Biochemist: The target is RNA 2',3'-cyclic phosphodiesterase, from candidate phyla bacteria.

Target sequence: MMRLFVAIKIPEDIRDELVAVEGKLAGIYRARWVKRDNIHLTLKFLGEVEEKRLGDTAKIVSEISKDNPGFDLNLENIGGFPNLKRPRVLWVGVQRGEKNTVCLMEQLEKNFARLGIKPEKREKNPHITLGRVKGPTRSSDKKGRDGVNKLTYKSRVFRADAISLIKSELTPRGAIHTVLERYALQQ

Starting minibinder: QELTELEEQFRDALFDYYEENNISDPKEFDRVREEIAEIDPRWSEIPDSVYSEFVKEILEELNQ

Computed backbone of the complex, before any changes:
Amino acid sequence: MMRLFVAIKIPEDIRDELVAVEGKLAGIYRARWVKRDNIHLTLKFLGEVEEKRLGDTAKIVSEISKDNPGFDLNLENIGGFPNLKRPRVLWVGVQRGEKNTVCLMEQLEKNFARLGIKPEKREKNPHITLGRVKGPTRSSDKKGRDGVNKLTYKSRVFRADAISLIKSELTPRGAIHTVLERYALQQ
Amino acid sequence: QELTELEEQFRDALFDYYEENNISDPKEFDRVREEIAEIDPRWSEIPDSVYSEFVKEILEELNQ
């Protein structure tokens, strides 16, 4: 069994910017911050996949990559689930390329449902998780809420030119992500 | 209530497990408990009541 997901990898300079955003948010929230190497735009969690089914899994991702053009995207806006006052998750959104990203997410969900991989019930909302808030926030602290409203982020436009099949291994010190294969999108 | 470092590590791994396996049903409770315990044997000592509370919180966050 391997735990797998499909994602768009983020350019190194943009990942550095996102780590800097985490640093600013760490002045406001106490959180488990996503490590630089684990920053991805996740398209579909596949769950536990038997090794004998890796070929069928890879084939689906490859076919989707061949049928979808590369596209421009940028990251923009800092948010929180359920909200920025008492967030449990801190994230950055996708602005340009949001529809293309949702289209890939929908195709992955449909095709993997044929392999019995459970579809996600929630509306597709492309985002990159920056951190998960630990323990009680300073949600009653007005300084924290006022500070986060002043934070902004907007990346340069960059190219989504591939989707990647990634293995996740959980350790006591966090997840280790290993790229198994990269699939080029249409040019 | 402040969590111990061990409890925080456990909750973090548990969250990743539920998210990455796209689990939305608490019926997976016993199976996930067994699989997570293989990652770090010290997590087997965390009380079921604490585990159950973490699962409730995690599912609320994932289902928002």

Every structure and binding effect we discuss is computed, not measured.

In the first round, what do the binder swaps E19D and E61P do?

Structural biologist: Predicted affinity falls sharply. E19, in helix 1, lies against target F45 and forms a salt bridge with target R132, while E61, in helix 4, pairs with target R88. The variant cannot be placed reliably on the target. Aspartate may be too short, and proline may disrupt the helix, but their effects can't be separated.

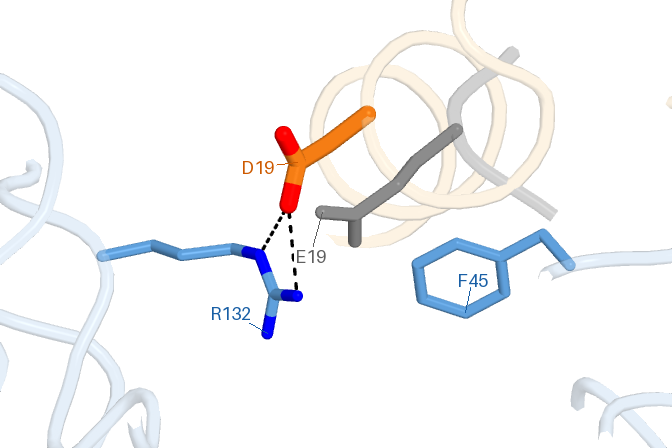
E19D beside target F45 and R132, with the old side chain gray, the new one orange and target residues blue. Throughout, dashed lines are the polar contacts of just the one model drawn; only those that persist from model to model count as bonds in the text.

Biochemist: What about E19N with E20D?

Structural biologist: That ranks far lower, with no dependable binding arrangement. Binder E20 originally touches target F45, forms a salt bridge with target R3, and hydrogen-bonds to target S168 and, backbone to backbone, G47. Shortening it while removing its neighbor's charge plausibly weakens the pairing with both target arginines.

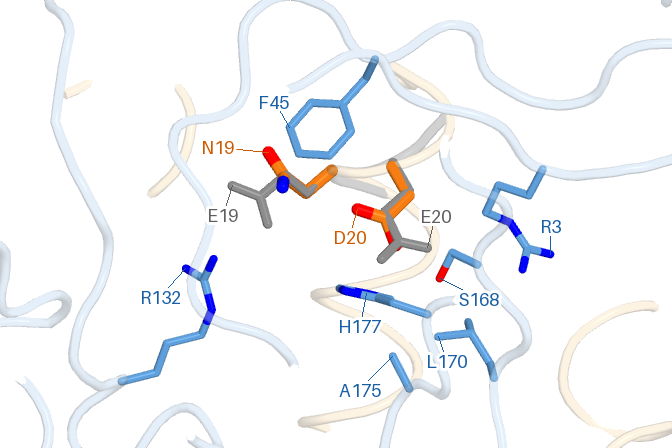
E20D and E19N laid onto the earlier pose, near target R3, F45, R132 and S168.

Biochemist: And Q64K, at the binder's C-terminus?

Structural biologist: Predicted affinity is lower. Glutamine rests against target P82, whereas lysine only grazes target P82 and R122. A positive charge may be unwelcome near that arginine. Binder E8 gains contact with target K134, but the starting sequence remains the working design.

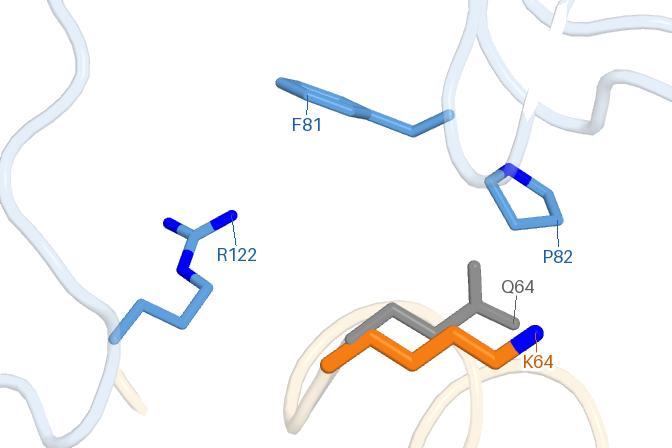
Q64K with target F81, P82 and R122.

Biochemist: How does A13V fare in helix 1?

Structural biologist: The modelled interaction gets stronger, so V13 enters the working design. Alanine hardly reaches target L170, while valine nestles against both target L170 and P172. Its extra methyl groups probably fit this nonpolar patch more fully.

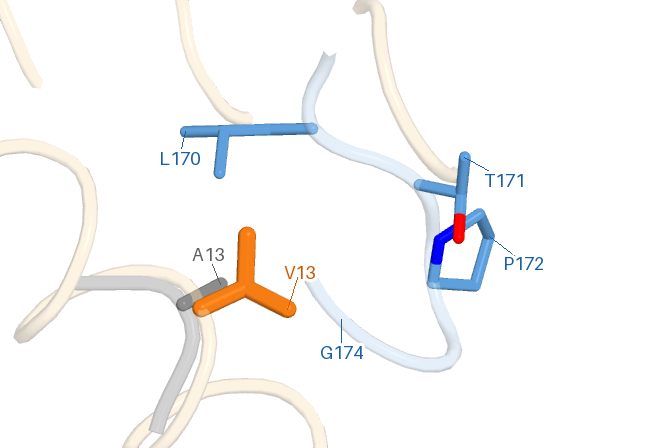
A13V near target L170, T171, P172 and G174.

Biochemist: On that background, what comes of R11Y, D12N, F15L and N22S?

Structural biologist: Predicted affinity falls. Binder N12 hydrogen-bonds to target R32 but lacks aspartate's salt bridges to target R32 and K134, a plausible cost. Y11 has no lasting contact, whereas R11 sits near target R88. L15 still meets target R132, and loop residue 22 stays loosely engaged. No single swap can be blamed.

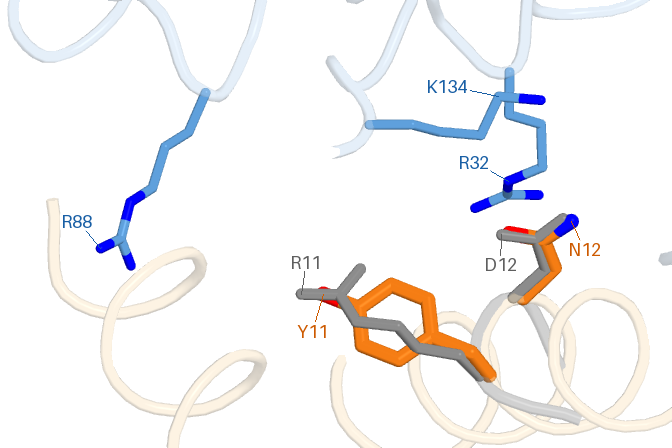
D12N and R11Y with target R32, R88 and K134.

Biochemist: What happens with E20R and D40E?

Structural biologist: The design ranks much lower and has no trustworthy placement. Arginine puts a long, positive side chain where glutamate sits against target R3, so repulsion or crowding is a reasonable guess. Binder D40, in a loop, touches target P172, and lengthening it could also contribute.

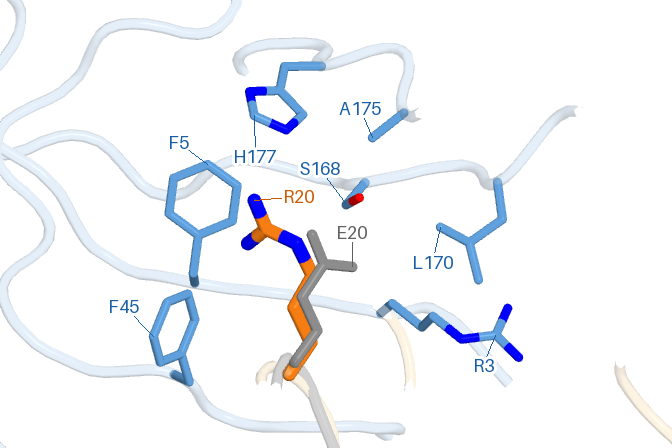
E20R among target R3, F45, S168 and H177.

Biochemist: The next round combines D16E, Y17F, S24E and E57D. How does it compare?

Structural biologist: The modelled interaction gets much weaker. Binder residues 16 and 17 still touch target L170, but E16 trades the salt bridge with target R32 for a hydrogen bond to the target's A175 backbone. Residue 24 exchanges a hydrogen bond with target K118 for a salt bridge with target K121, and residue 57 loses a faint contact with target R88.

Elsewhere, binder D12 loses its salt bridge to target K134, and V13 leaves target P172. That suggests helix 1 is less well seated.

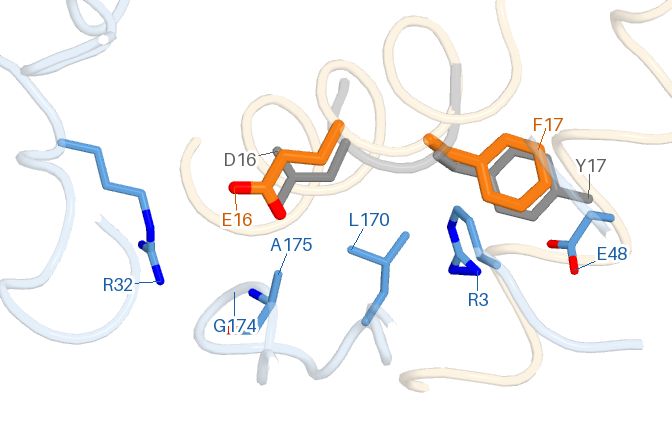
D16E and Y17F with target R3, R32, L170 and A175.

Biochemist: What about F15Y, D30E, D40L and S44A?

Structural biologist: Predicted affinity is lower. Y15 keeps the contact with target R132, L40 keeps the one with target P172, and binder positions 30 and 44 have no steady partner either way. The differences lie elsewhere: V13 loses target L170 and W43 loses target P172, while Q9 gains that proline and Y17 gains target R3. This mixed exchange doesn't clearly explain the decline.

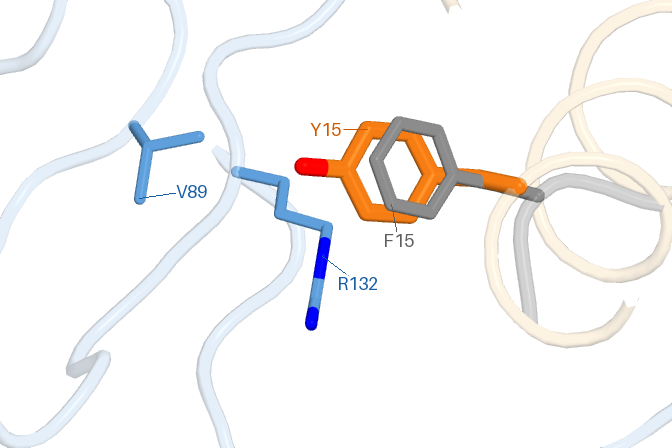
F15Y beside target V89 and R132.

Biochemist: And D12A together with D16H?

Structural biologist: Predicted affinity falls steeply, and the binder's position becomes uncertain. These aspartates sit one helical turn apart and both pair with target R32, with D12 also reaching target K134. Removing both charges probably dismantles an acidic face that matches this basic patch.

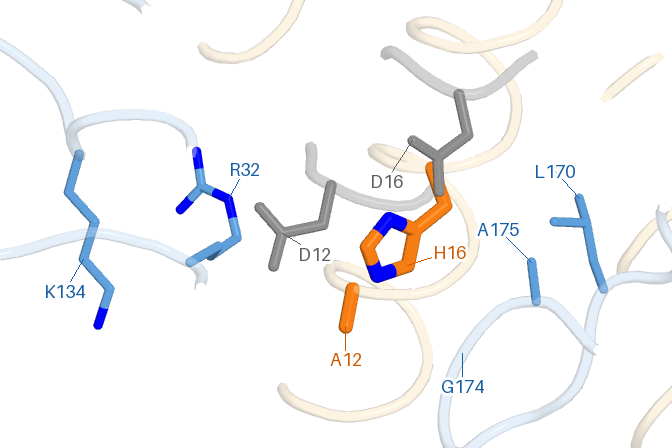
D16H and D12A with target R32, K134 and L170.

Biochemist: Where do F10A, F15Y, N22Q and W43Y leave us?

Structural biologist: The variant ranks higher, and all four swaps join V13 in the working design. Binder N22 only brushes target K44 and K118. Glutamine, one methylene longer, hydrogen-bonds to target K44 and the backbones of target F45 and K118, and also leans on F45.

That reach is a likely explanation, though no variant isolates it. Y15 still meets target R132, position 10 has no steady contact, and Y43 only skims target P172. Binder V13 and D40 actually lose their packing against the target.

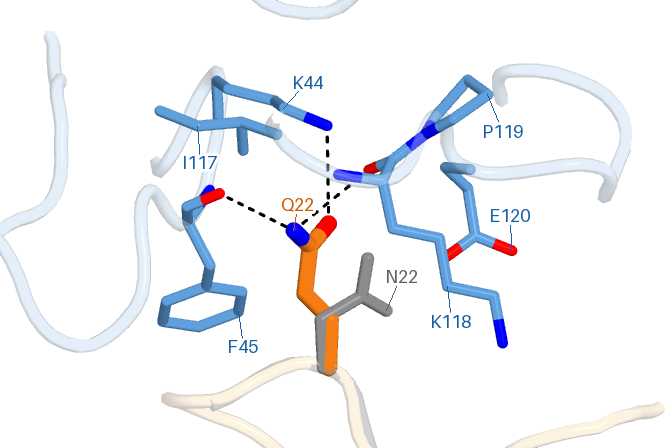
N22Q with target K44, F45, I117 and K118.

Biochemist: What does I36M do in helix 2?

Structural biologist: Predicted affinity is far lower, and no reliable complex emerges. I36 has no persistent target contact, so the interface doesn't explain this. Its branched side chain may support the binder's own fold in a way that flexible methionine cannot.

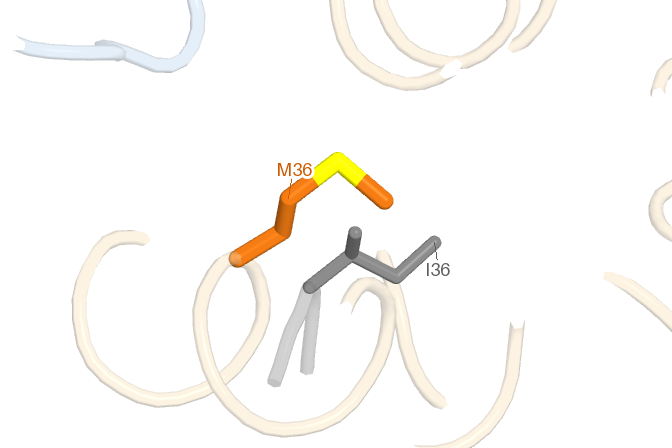
I36M, with no target residue close enough to draw.

Biochemist: How about N21T and I39F?

Structural biologist: They rank much lower. T21 touches target G47 instead of hydrogen-bonding to the backbone of target E48. In helix 2, I39 spans target L170, T171 and P172, but phenylalanine misses the leucine. Binder V13 and Y43 gain packing, yet E20 loses its salt bridge to target R3, and Q22 its hydrogen bonds to target K44 and F45. Either swap might shift the binder away from these polar partners.

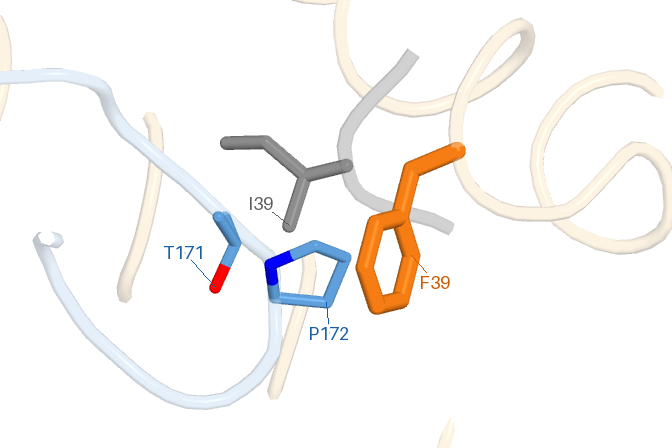
I39F near target T171 and P172, with the old binder laid onto the new pose.

Biochemist: What does R11Y do on its own?

Structural biologist: The modelled interaction gets far weaker. Binder R11 lies near target R88, so removing a like charge might seem helpful. But tyrosine makes only glancing contact there, and neighboring D12 loses its salt bridge with target K134. That indirect loss may matter, though it hardly explains so large a drop.

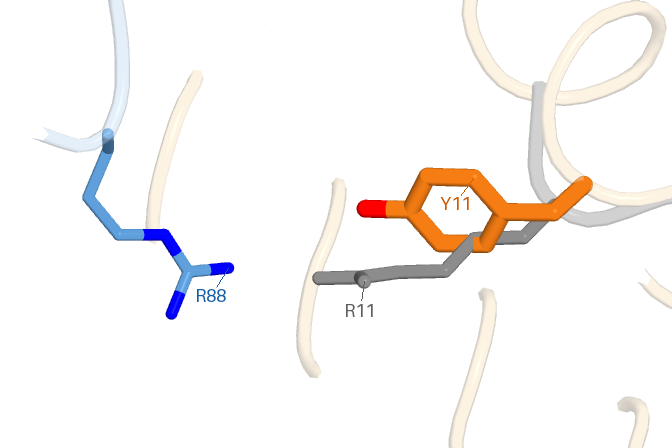
R11Y beside target R88.

Biochemist: And E20D alone?

Structural biologist: Predicted affinity falls a long way. Aspartate keeps the hydrogen bonds to target G47 and S168, but loses the salt bridge to target R3 and the packing against target R3 and F45. Binder Q22 also loses its hydrogen bonds to target K44 and F45. The charge is unchanged, so glutamate's length appears to be what counts here.

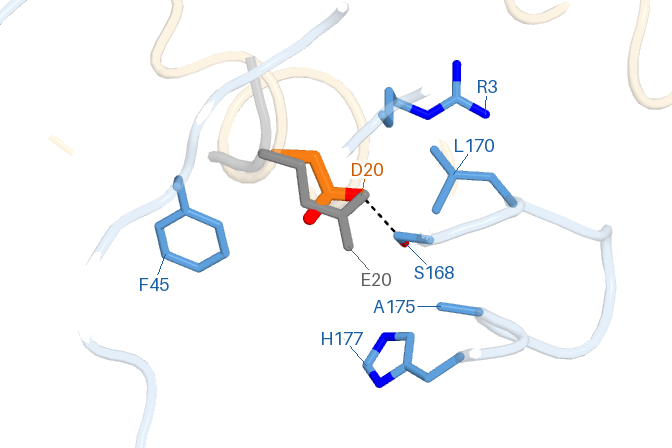
E20D with target R3, F45, S168 and H177.

Biochemist: What is the result of Y17Q, E20W, Q22F and Q64I?

Structural biologist: That combination ranks far lower, without a credible docked structure. Bulky aromatics replace the polar side chains that engage target R3 and K44, probably sacrificing those bonds and crowding the site. The swaps also alter Y17, which touches target L170, and Q64, which has a backbone hydrogen bond with target R122, so the cause remains unresolved.

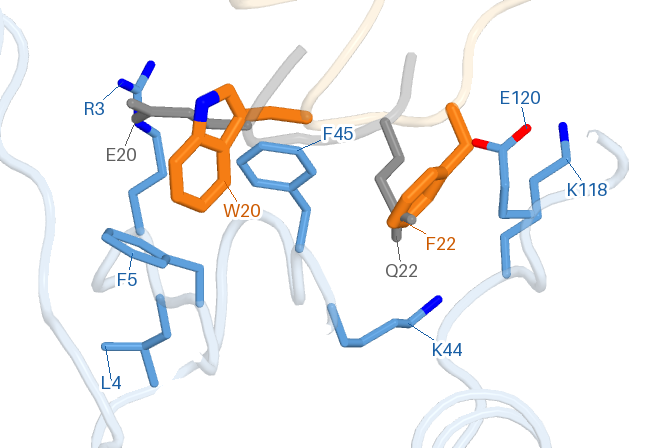
E20W and Q22F near target R3, K44, F45 and K118.

Biochemist: How does E19R compare with the working design?

Structural biologist: Its predicted affinity is lower. Arginine still lies against target F45, but the salt bridge with target R132 becomes a meeting of positive charges, presumably unfavorable. Binder D16 picks up a bridge to that arginine, perhaps softening the loss, while D12 loses its bridge to target K134.

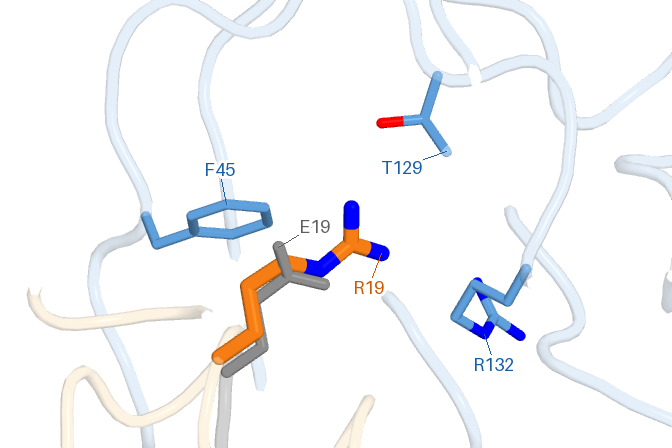
E19R with target F45, T129 and R132.

Biochemist: And F29S with E38K, both in helix 2?

Structural biologist: Predicted affinity rises, and both swaps are kept. Neither position holds a steady target contact before or after, so contacts don't account for the gain. An effect on the binder's own shape or charge distribution is possible.

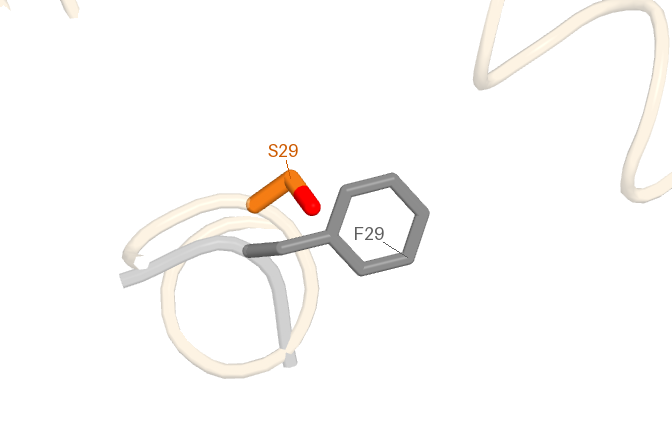
F29S, with no target residue near enough to show.

Biochemist: Which design comes out best overall?

Structural biologist: The one carrying F10A, A13V, F15Y, N22Q, F29S, E38K and W43Y. It ranks far higher than the start, and its interface is predicted with confidence.

Final sequence: QELTELEEQARDVLYDYYEENQISDPKESDRVREEIAKIDPRYSEIPDSVYSEFVKEILEELNQ

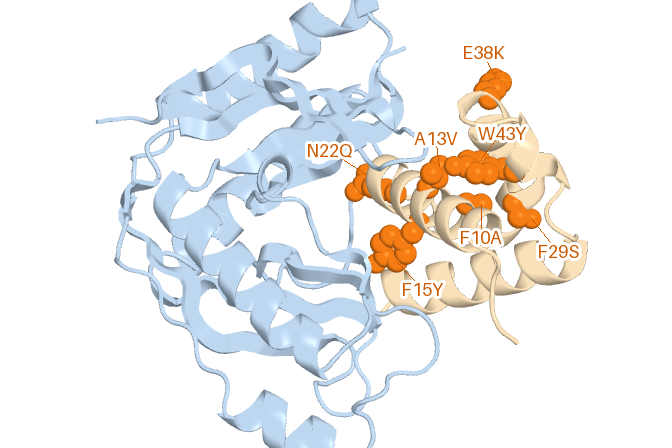
The final complex, with the target pale blue, the binder pale orange and side chains that differ from the start as orange spheres.

Biochemist: So what does this target want from a binder?

Structural biologist: The predictions favor an acidic helix 1 facing the target's basic residues. Binder E8 pairs with target R30 and K134, D12 and D16 with target R32, E19 with target R132, and E20 with target R3. The single swaps make the clearest case for glutamate at 19 and 20. In helix 4, E61 adds a salt bridge to target R88.

Around those charges, the favored design has an aromatic ring at 15 against target R132, with Y17 and I39 covering target L170. Glutamine at 22 reaches target K44 and F45, flanked by hydrogen bonds from binder N21 and S24. Valine at 13 is favored when introduced, although its contacts don't persist in the final model.

The predictions argue against shortening E20, reversing the charge at 19, removing the aspartates at 12 and 16 together, or ending the chain with lysine. They also favor keeping R11 and I36, which shows that a residue can matter even when it has no attractive contact with the target.